Interviewer: The target is a response regulator receiver domain-containing protein from Pseudomonadota.

Target sequence: MIGKMATKKILIVDDNEEVRNLIFLSLNMMSYDLYQAGDSDQATSQFEKQLPDLVVLDIMLPGDKSGLDLCAEFKKNGKHNCKIILLSAMSQPADISKGYDAGADAYITKPFSPMALIREIHKLAR

Starting minibinder: SEEKKEKIERLMRRIERLLRILAKMGEPVKKDYNSYALFFKQLKKDVKEAKNDKDKEELIELFEKFEKRIKRFIERYRRSQ

Here is the predicted structure of the unmutated complex.
Amino acid sequence: MIGKMATKKILIVDDNEEVRNLIFLSLNMMSYDLYQAGDSDQATSQFEKQLPDLVVLDIMLPGDKSGLDLCAEFKKNGKHNCKIILLSAMSQPADISKGYDAGADAYITKPFSPMALIREIHKLAR
Amino acid sequence: SEEKKEKIERLMRRIERLLRILAKMGEPVKKDYNSYALFFKQLKKDVKEAKNDKDKEELIELFEKFEKRIKRFIERYRRSQ
Repeated sequence: MIGKMATKKILIVDDNEEVRNLIFLSLNMMSYDLYQAGDSDQATSQFEKQLPDLVVLDIMLPGDKSGLDLCAEFKKNGKHNCKIILLSAMSQPADISKGYDAGADAYITKPFSPMALIREIHKLAR
Repeated sequence: SEEKKEKIERLMRRIERLLRILAKMGEPVKKDYNSYALFFKQLKKDVKEAKNDKDKEELIELFEKFEKRIKRFIERYRRSQ
């Protein structure tokens, strides 16, 4: 296994299949291990199972927990140094500030640029 | 810079042709077509916002990988028919 360095693991959390596929297509052309979740329960399960190095996390998720709630939980309860990028249609300064207060390492507004997402992931997953 | 811009335009035309092929395949690949078309739409916005040669080089790489992905999808689908 010396010849293969540990591939960075990225968890993609978004309930919208088209957005999840857009994120997946942006990243699948890079050398990452990609995992997906469509709701907060799946996201928690995959976070615990896969121990991802980075999470791309939609704020607006169905169910009892928002992406902000998950962000805080993953940062507090993660045993590994996980980076979190929040995705949101909300672009007001107060919305962005709430994202960083929850522990996010980056905040990207929707619709997002594939190049901007790739650049941010490359920067954070080093 | 003009050379890179022209290369991007050629790649975009090739990808457009591949997307038309997918569109003609119809319902069995409709979800794949929609995903590729949306990704292409977002990449076209990145082309409009490209400011320098570094941006263009990254776009060329991304378009080349995307073209290869679509080509492989079409080949696999045809082989499975």

Designer: Nothing here is measured; structures and outcomes alike are computed predictions.

Interviewer: What does the L62T, R69D variant mean for binding?

Designer: Reduced predicted binding. The binder's Leu62 rests against target Met29 and Ile118, whereas the smaller threonine meets only Met115. Asp69 only grazes target Leu25, where Arg69 lay. Either loss of nonpolar contact could matter.

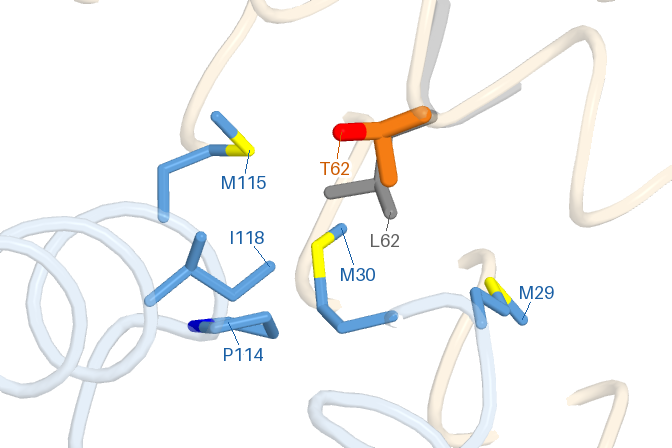
L62T beside target Met29, Met115 and Ile118, with the old side chain gray, the new one orange and target residues blue. Only one of the repeated predictions is pictured each time, with dashes for its possible hydrogen bonds; the discussion ignores those that don't recur across predictions.

Interviewer: If the baseline, still the starting design, acquires S35A, D46Q and L59I, which way does binding move?

Designer: Sharply downward, the prediction says. In the baseline, Ser35 hydrogen-bonds to target Asn21, Asp46 to target Ser113 and the Met115 backbone, and Leu59 touches that methionine. The variant cannot be placed reliably, so contacts cannot identify the cause.

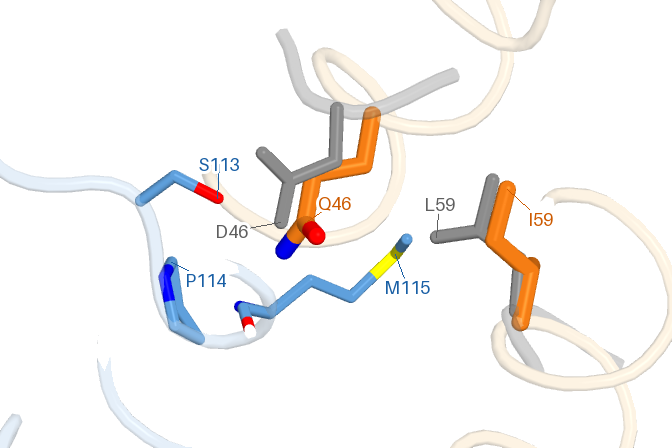
D46Q and L59I with target Ser113, Pro114 and Met115.

Interviewer: Is D46F a downgrade from the baseline?

Designer: Yes, a large predicted downgrade. Phenylalanine lies against target Ser113, Pro114 and Met115 but makes neither of aspartate's hydrogen bonds, and binder Leu38 and Leu43 lose their packing. Aspartate probably suits this spot because it can cap the exposed backbone at the start of a target helix.

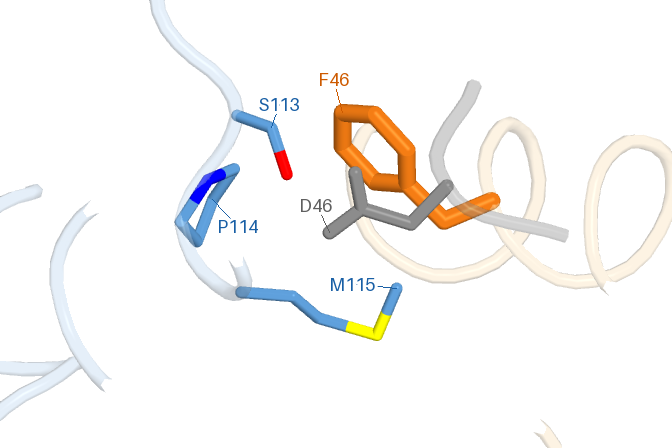
D46F with target Ser113, Pro114 and Met115.

Interviewer: Consider Q42L. Does it raise, lower or preserve binding?

Designer: It raises predicted binding and joins the baseline. Position 42, on the binder's second helix, still touches target Leu22 and Pro114, but leucine presumably suits those nonpolar neighbours better than a polar amide does. Binder Leu62 also gains contact with target Met115.

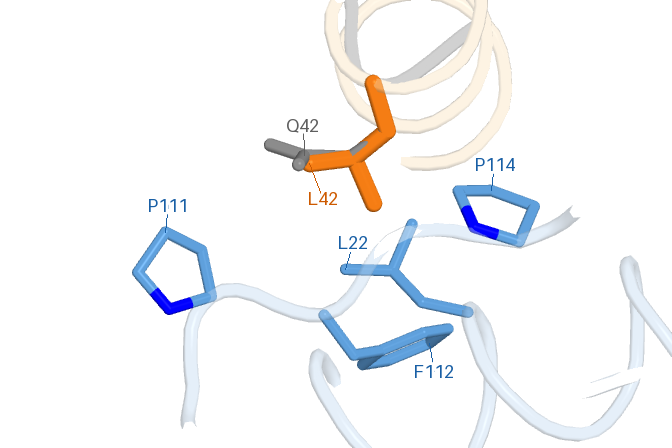
Q42L with target Leu22, Phe112 and Pro114.

Interviewer: Does the K54E variant hold the target more tightly?

Designer: Seemingly not; its modelled grip stays similar, and Lys54 remains. On the binder's third helix, either residue only brushes target Arg119, which may be why reversing the charge matters little.

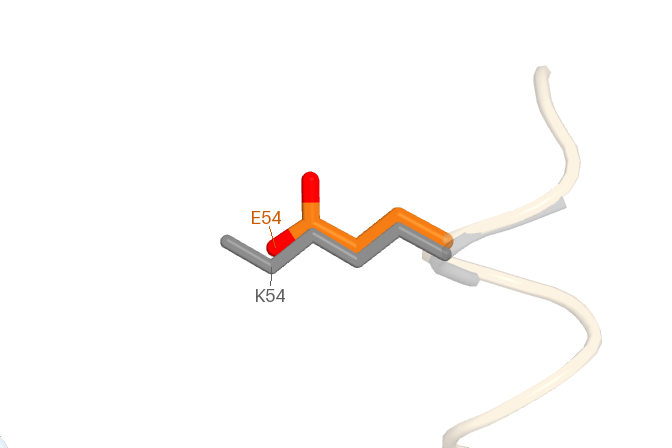
K54E, with no target residue near enough to draw.

Interviewer: Does L42I make this a weaker binder?

Designer: Yes, it is predicted to be weaker. Isoleucine still meets target Leu22 and Pro114, while binder Leu62 shifts from target Met115 to Met29. Branching nearer the backbone may fit less well, though the contacts don't settle it.

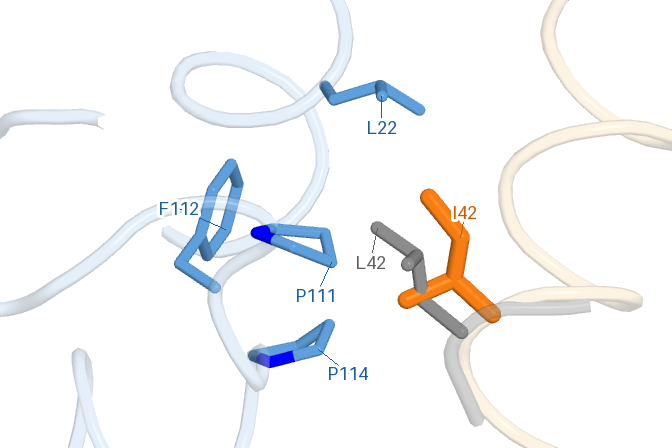
L42I with target Leu22, Phe112 and Pro114.

Interviewer: Sum up the effect of D46I with K65S.

Designer: Greatly reduced binding is predicted, with no dependable bound arrangement. Isoleucine cannot reproduce binder Asp46's hydrogen bonds, and serine is probably too short to replace Lys65, which lies against target Met29 and bonds to its backbone. Either mutation may contribute.

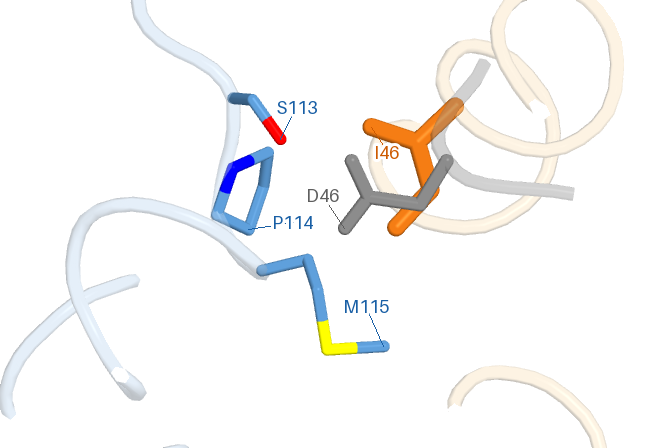
D46I with target Ser113, Pro114 and Met115.

Interviewer: Suppose the baseline takes on F39L, L62F and R69E. Where does binding go?

Designer: Probably nowhere; the prediction stays flat, so the baseline stands. Leu39 gives up Phe39's contacts with target Ser26 and Met29, while Phe62 reaches both, plus Met30. Binder position 69 moves from target Leu25 to Met29. Gains and losses may cancel.

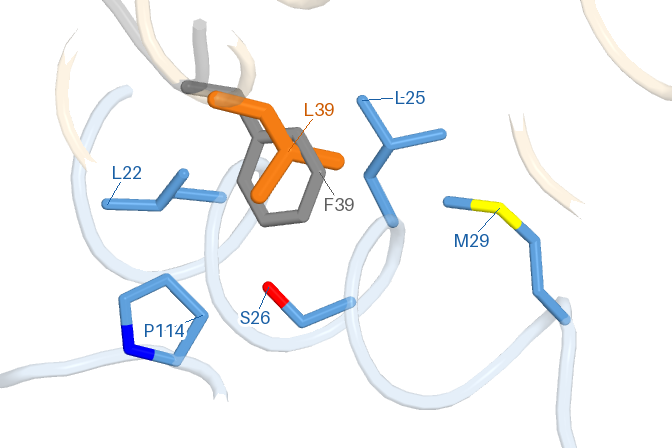
F39L with target Leu22, Leu25, Ser26, Met29 and Pro114.

Interviewer: Should F39L with E58D count as a downgrade?

Designer: No, a predicted upgrade, and both are carried forward. Leu39 keeps target Leu22, Leu25, Ser26 and Pro114 but releases Met29, which binder Phe66 now touches. Asp58 retains the salt bridge to target Arg119 and adds packing against Met115. Smaller side chains may let the helices settle better, but neither mutation is isolated.

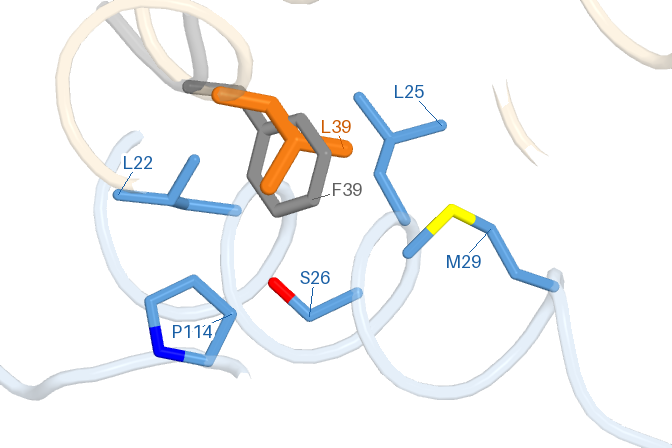
F39L amid target Leu22, Leu25, Ser26, Met29 and Pro114.

Interviewer: Take R69Y. Is binding raised, lowered or preserved?

Designer: Preserved, in the model, so Arg69 stays. Arginine bonds to the backbone of target Asn28; tyrosine also bonds to that residue and lies against it, Leu25 and Met29. Binder Ser35 loses its bond to target Asn21, perhaps offsetting the added packing.

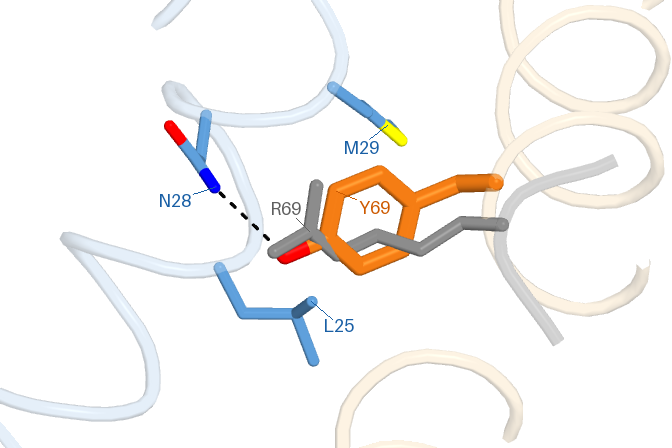
R69Y with target Leu25, Asn28 and Met29.

Interviewer: Does the L39I, L43T, K65R variant grip more tightly?

Designer: Seemingly not; its predicted grip loosens greatly. Ile39 loses target Ser26 and Pro114, and binder Leu42 loses target Leu22. Thr43 still touches target Pro114 but is more polar, while Arg65 adds a bond to the target's Met29 backbone. Poorer central packing is a plausible cause.

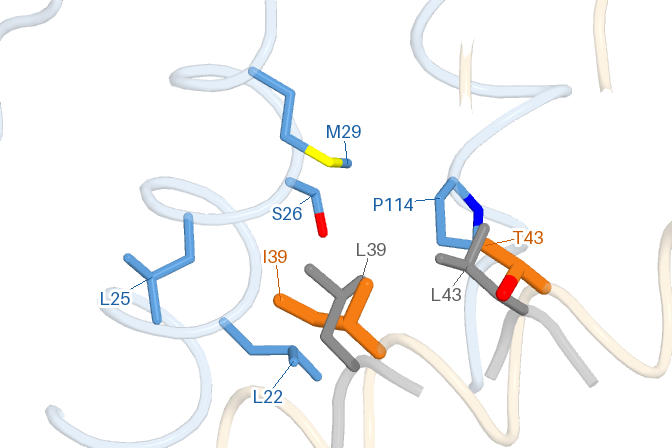
L39I and L43T with target Leu22, Leu25 and Pro114.

Interviewer: Do K54E and L62I together weaken the binder?

Designer: Not weaker, just equivalent by prediction, so the pair is set aside. Ile62 keeps leucine's contacts with target Met115 and Ile118 and adds Ile2, while Glu54 makes a backbone hydrogen bond with target Arg119. These additions bring no evident benefit.

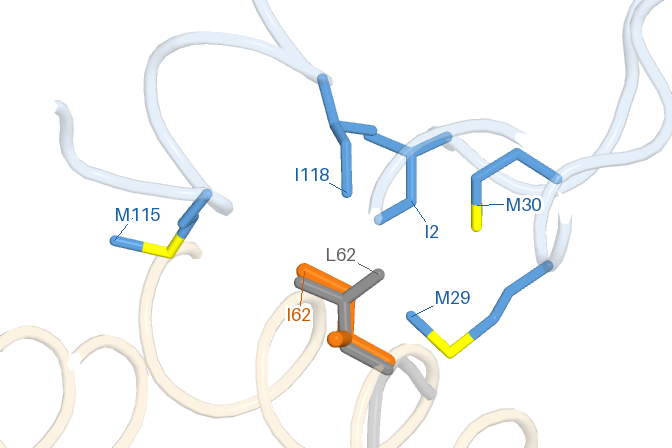
L62I with target Ile2, Met115 and Ile118.

Interviewer: What is the binding consequence of S35L, L62I and F63L?

Designer: Enhanced predicted binding, and all three enter the baseline. Leu35 trades serine's hydrogen bond to target Asn21 for packing across Asn21, Leu22 and Leu25. Ile62 keeps target Met115 and Ile118, and binder position 63 has no consistent target contact before or after. Wider nonpolar coverage at 35 is a reasonable explanation, though that mutation is never tried alone.

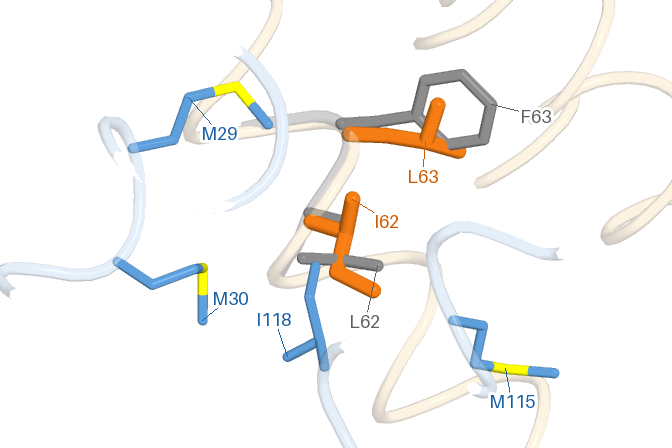
L62I and F63L with target Met29, Met115 and Ile118.

Interviewer: With L43F, D46E and D55Y added, which way would binding move?

Designer: Steeply downward, by prediction. Tyr55 still touches target Met115 and Arg119 but forfeits aspartate's salt bridge. Glu46 keeps the hydrogen bonds with a longer side chain, and Phe43 adds target Met29, while binder Leu42 loses target Phe112. The missing charge or the added bulk could be responsible.

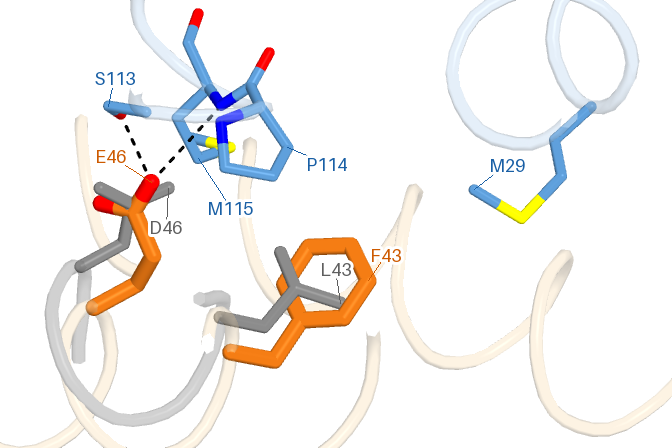
D46E and L43F with target Met29, Ser113, Pro114 and Met115.

Interviewer: Would you call I62S a downgrade?

Designer: Yes, a severe one in the model. Isoleucine sits against target Met115 and Ile118, whereas serine only skims Met29, Met30 and Ile118. Binder Lys65 also loses target Met30. A small polar side chain apparently leaves this hydrophobic patch poorly covered.

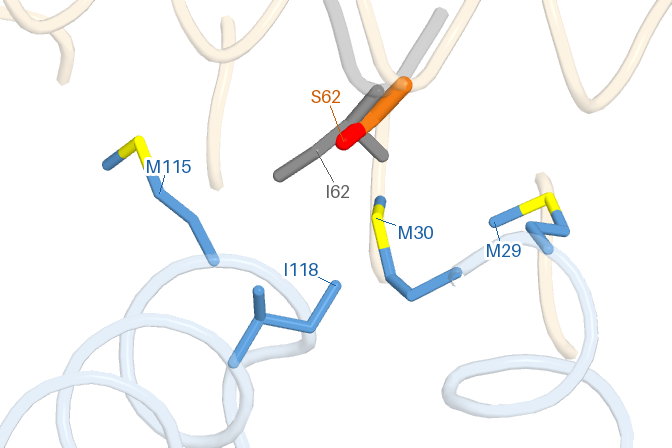
I62S with target Met29, Met30, Met115 and Ile118.

Interviewer: Consider K54L, D58N and K65M. Do they raise, lower or preserve binding?

Designer: They are expected to lower it. Neutral Asn58 loses the salt bridge to target Arg119, and Leu54 loses the backbone hydrogen bond to it. Met65 keeps lysine's contacts with target Met29 and Met30. That points, tentatively, to the lost arginine interactions.

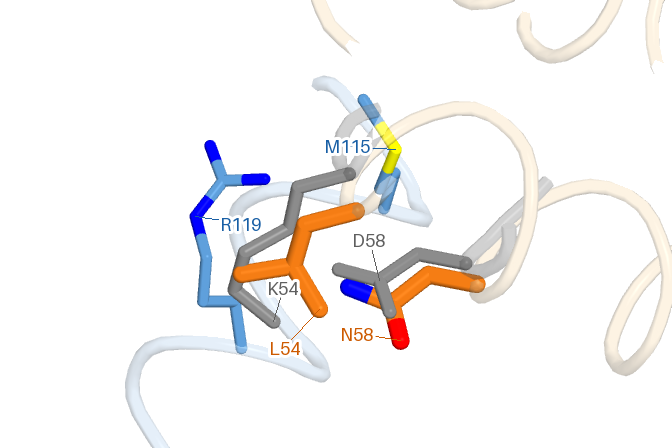
D58N and K54L with target Met115 and Arg119.

Interviewer: Does Y36F with K65W give a tighter hold?

Designer: Seemingly not; the computed hold is similar, and neither is kept. Phe36 touches target Leu25 as tyrosine does, suggesting the hydroxyl is dispensable. Trp65 exchanges target Met30 for Leu25 and Asn28, but binder Phe66 loses packing, and Lys54 and Arg69 lose hydrogen bonds.

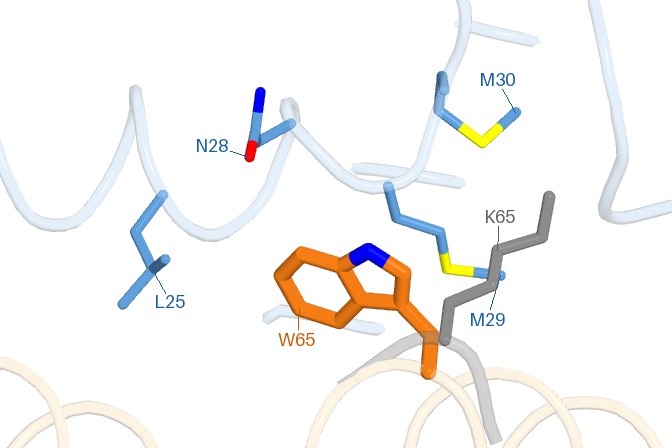
K65W with target Leu25, Asn28, Met29 and Met30.

Interviewer: Does E61A leave the binder weaker?

Designer: Not weaker, just equivalent in the prediction, so Glu61 stays. It hardly reaches target Met30, and alanine makes no lasting contact, so there is probably little to lose.

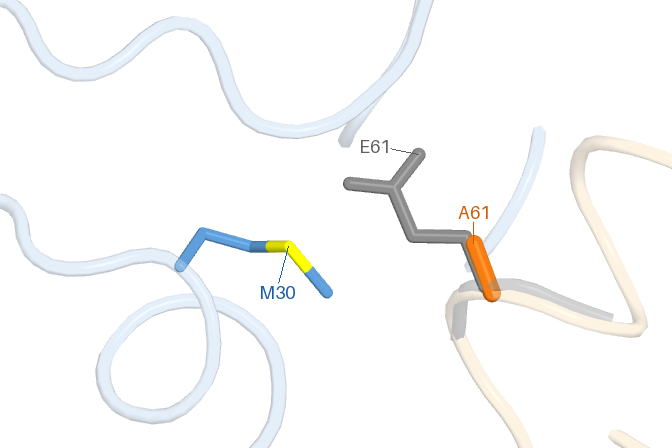
E61A with target Met30.

Interviewer: Which design comes out best overall?

Designer: The one carrying S35L, F39L, Q42L, E58D, L62I and F63L. It is predicted to bind far better than the start, with a confidently modelled interface.

Its sequence: SEEKKEKIERLMRRIERLLRILAKMGEPVKKDYNLYALLFKLLKKDVKEAKNDKDKEDLIEILEKFEKRIKRFIERYRRSQ

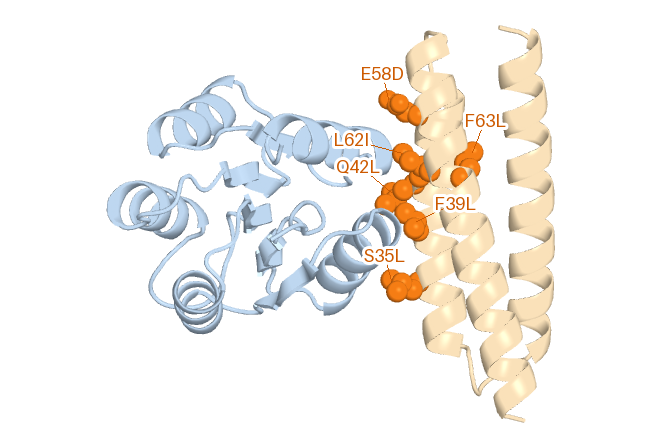
The final complex, with the target pale blue, the binder pale orange and side chains that differ from the start as orange spheres.

Interviewer: What does this target want from a binder?

Designer: The predictions favor leucines at binder positions 35, 39, 42 and 43, covering the nonpolar surface around target Leu22, Leu25 and Pro114. They favor a substantial hydrophobic residue at 62, such as leucine or isoleucine, against target Met115 and Ile118. The preferred polar anchors are binder Asp46, bonding to target Ser113 and the Met115 backbone, and binder Asp55 and Asp58, pairing with target Arg119. Binder positions 54, 61 and 69 tolerate some change.

They argue against replacing Asp46, putting a small polar residue at 62 or using isoleucine at 42. Removing the negative charge at 55 or 58 also looks unfavorable, although that evidence comes only from combined mutations.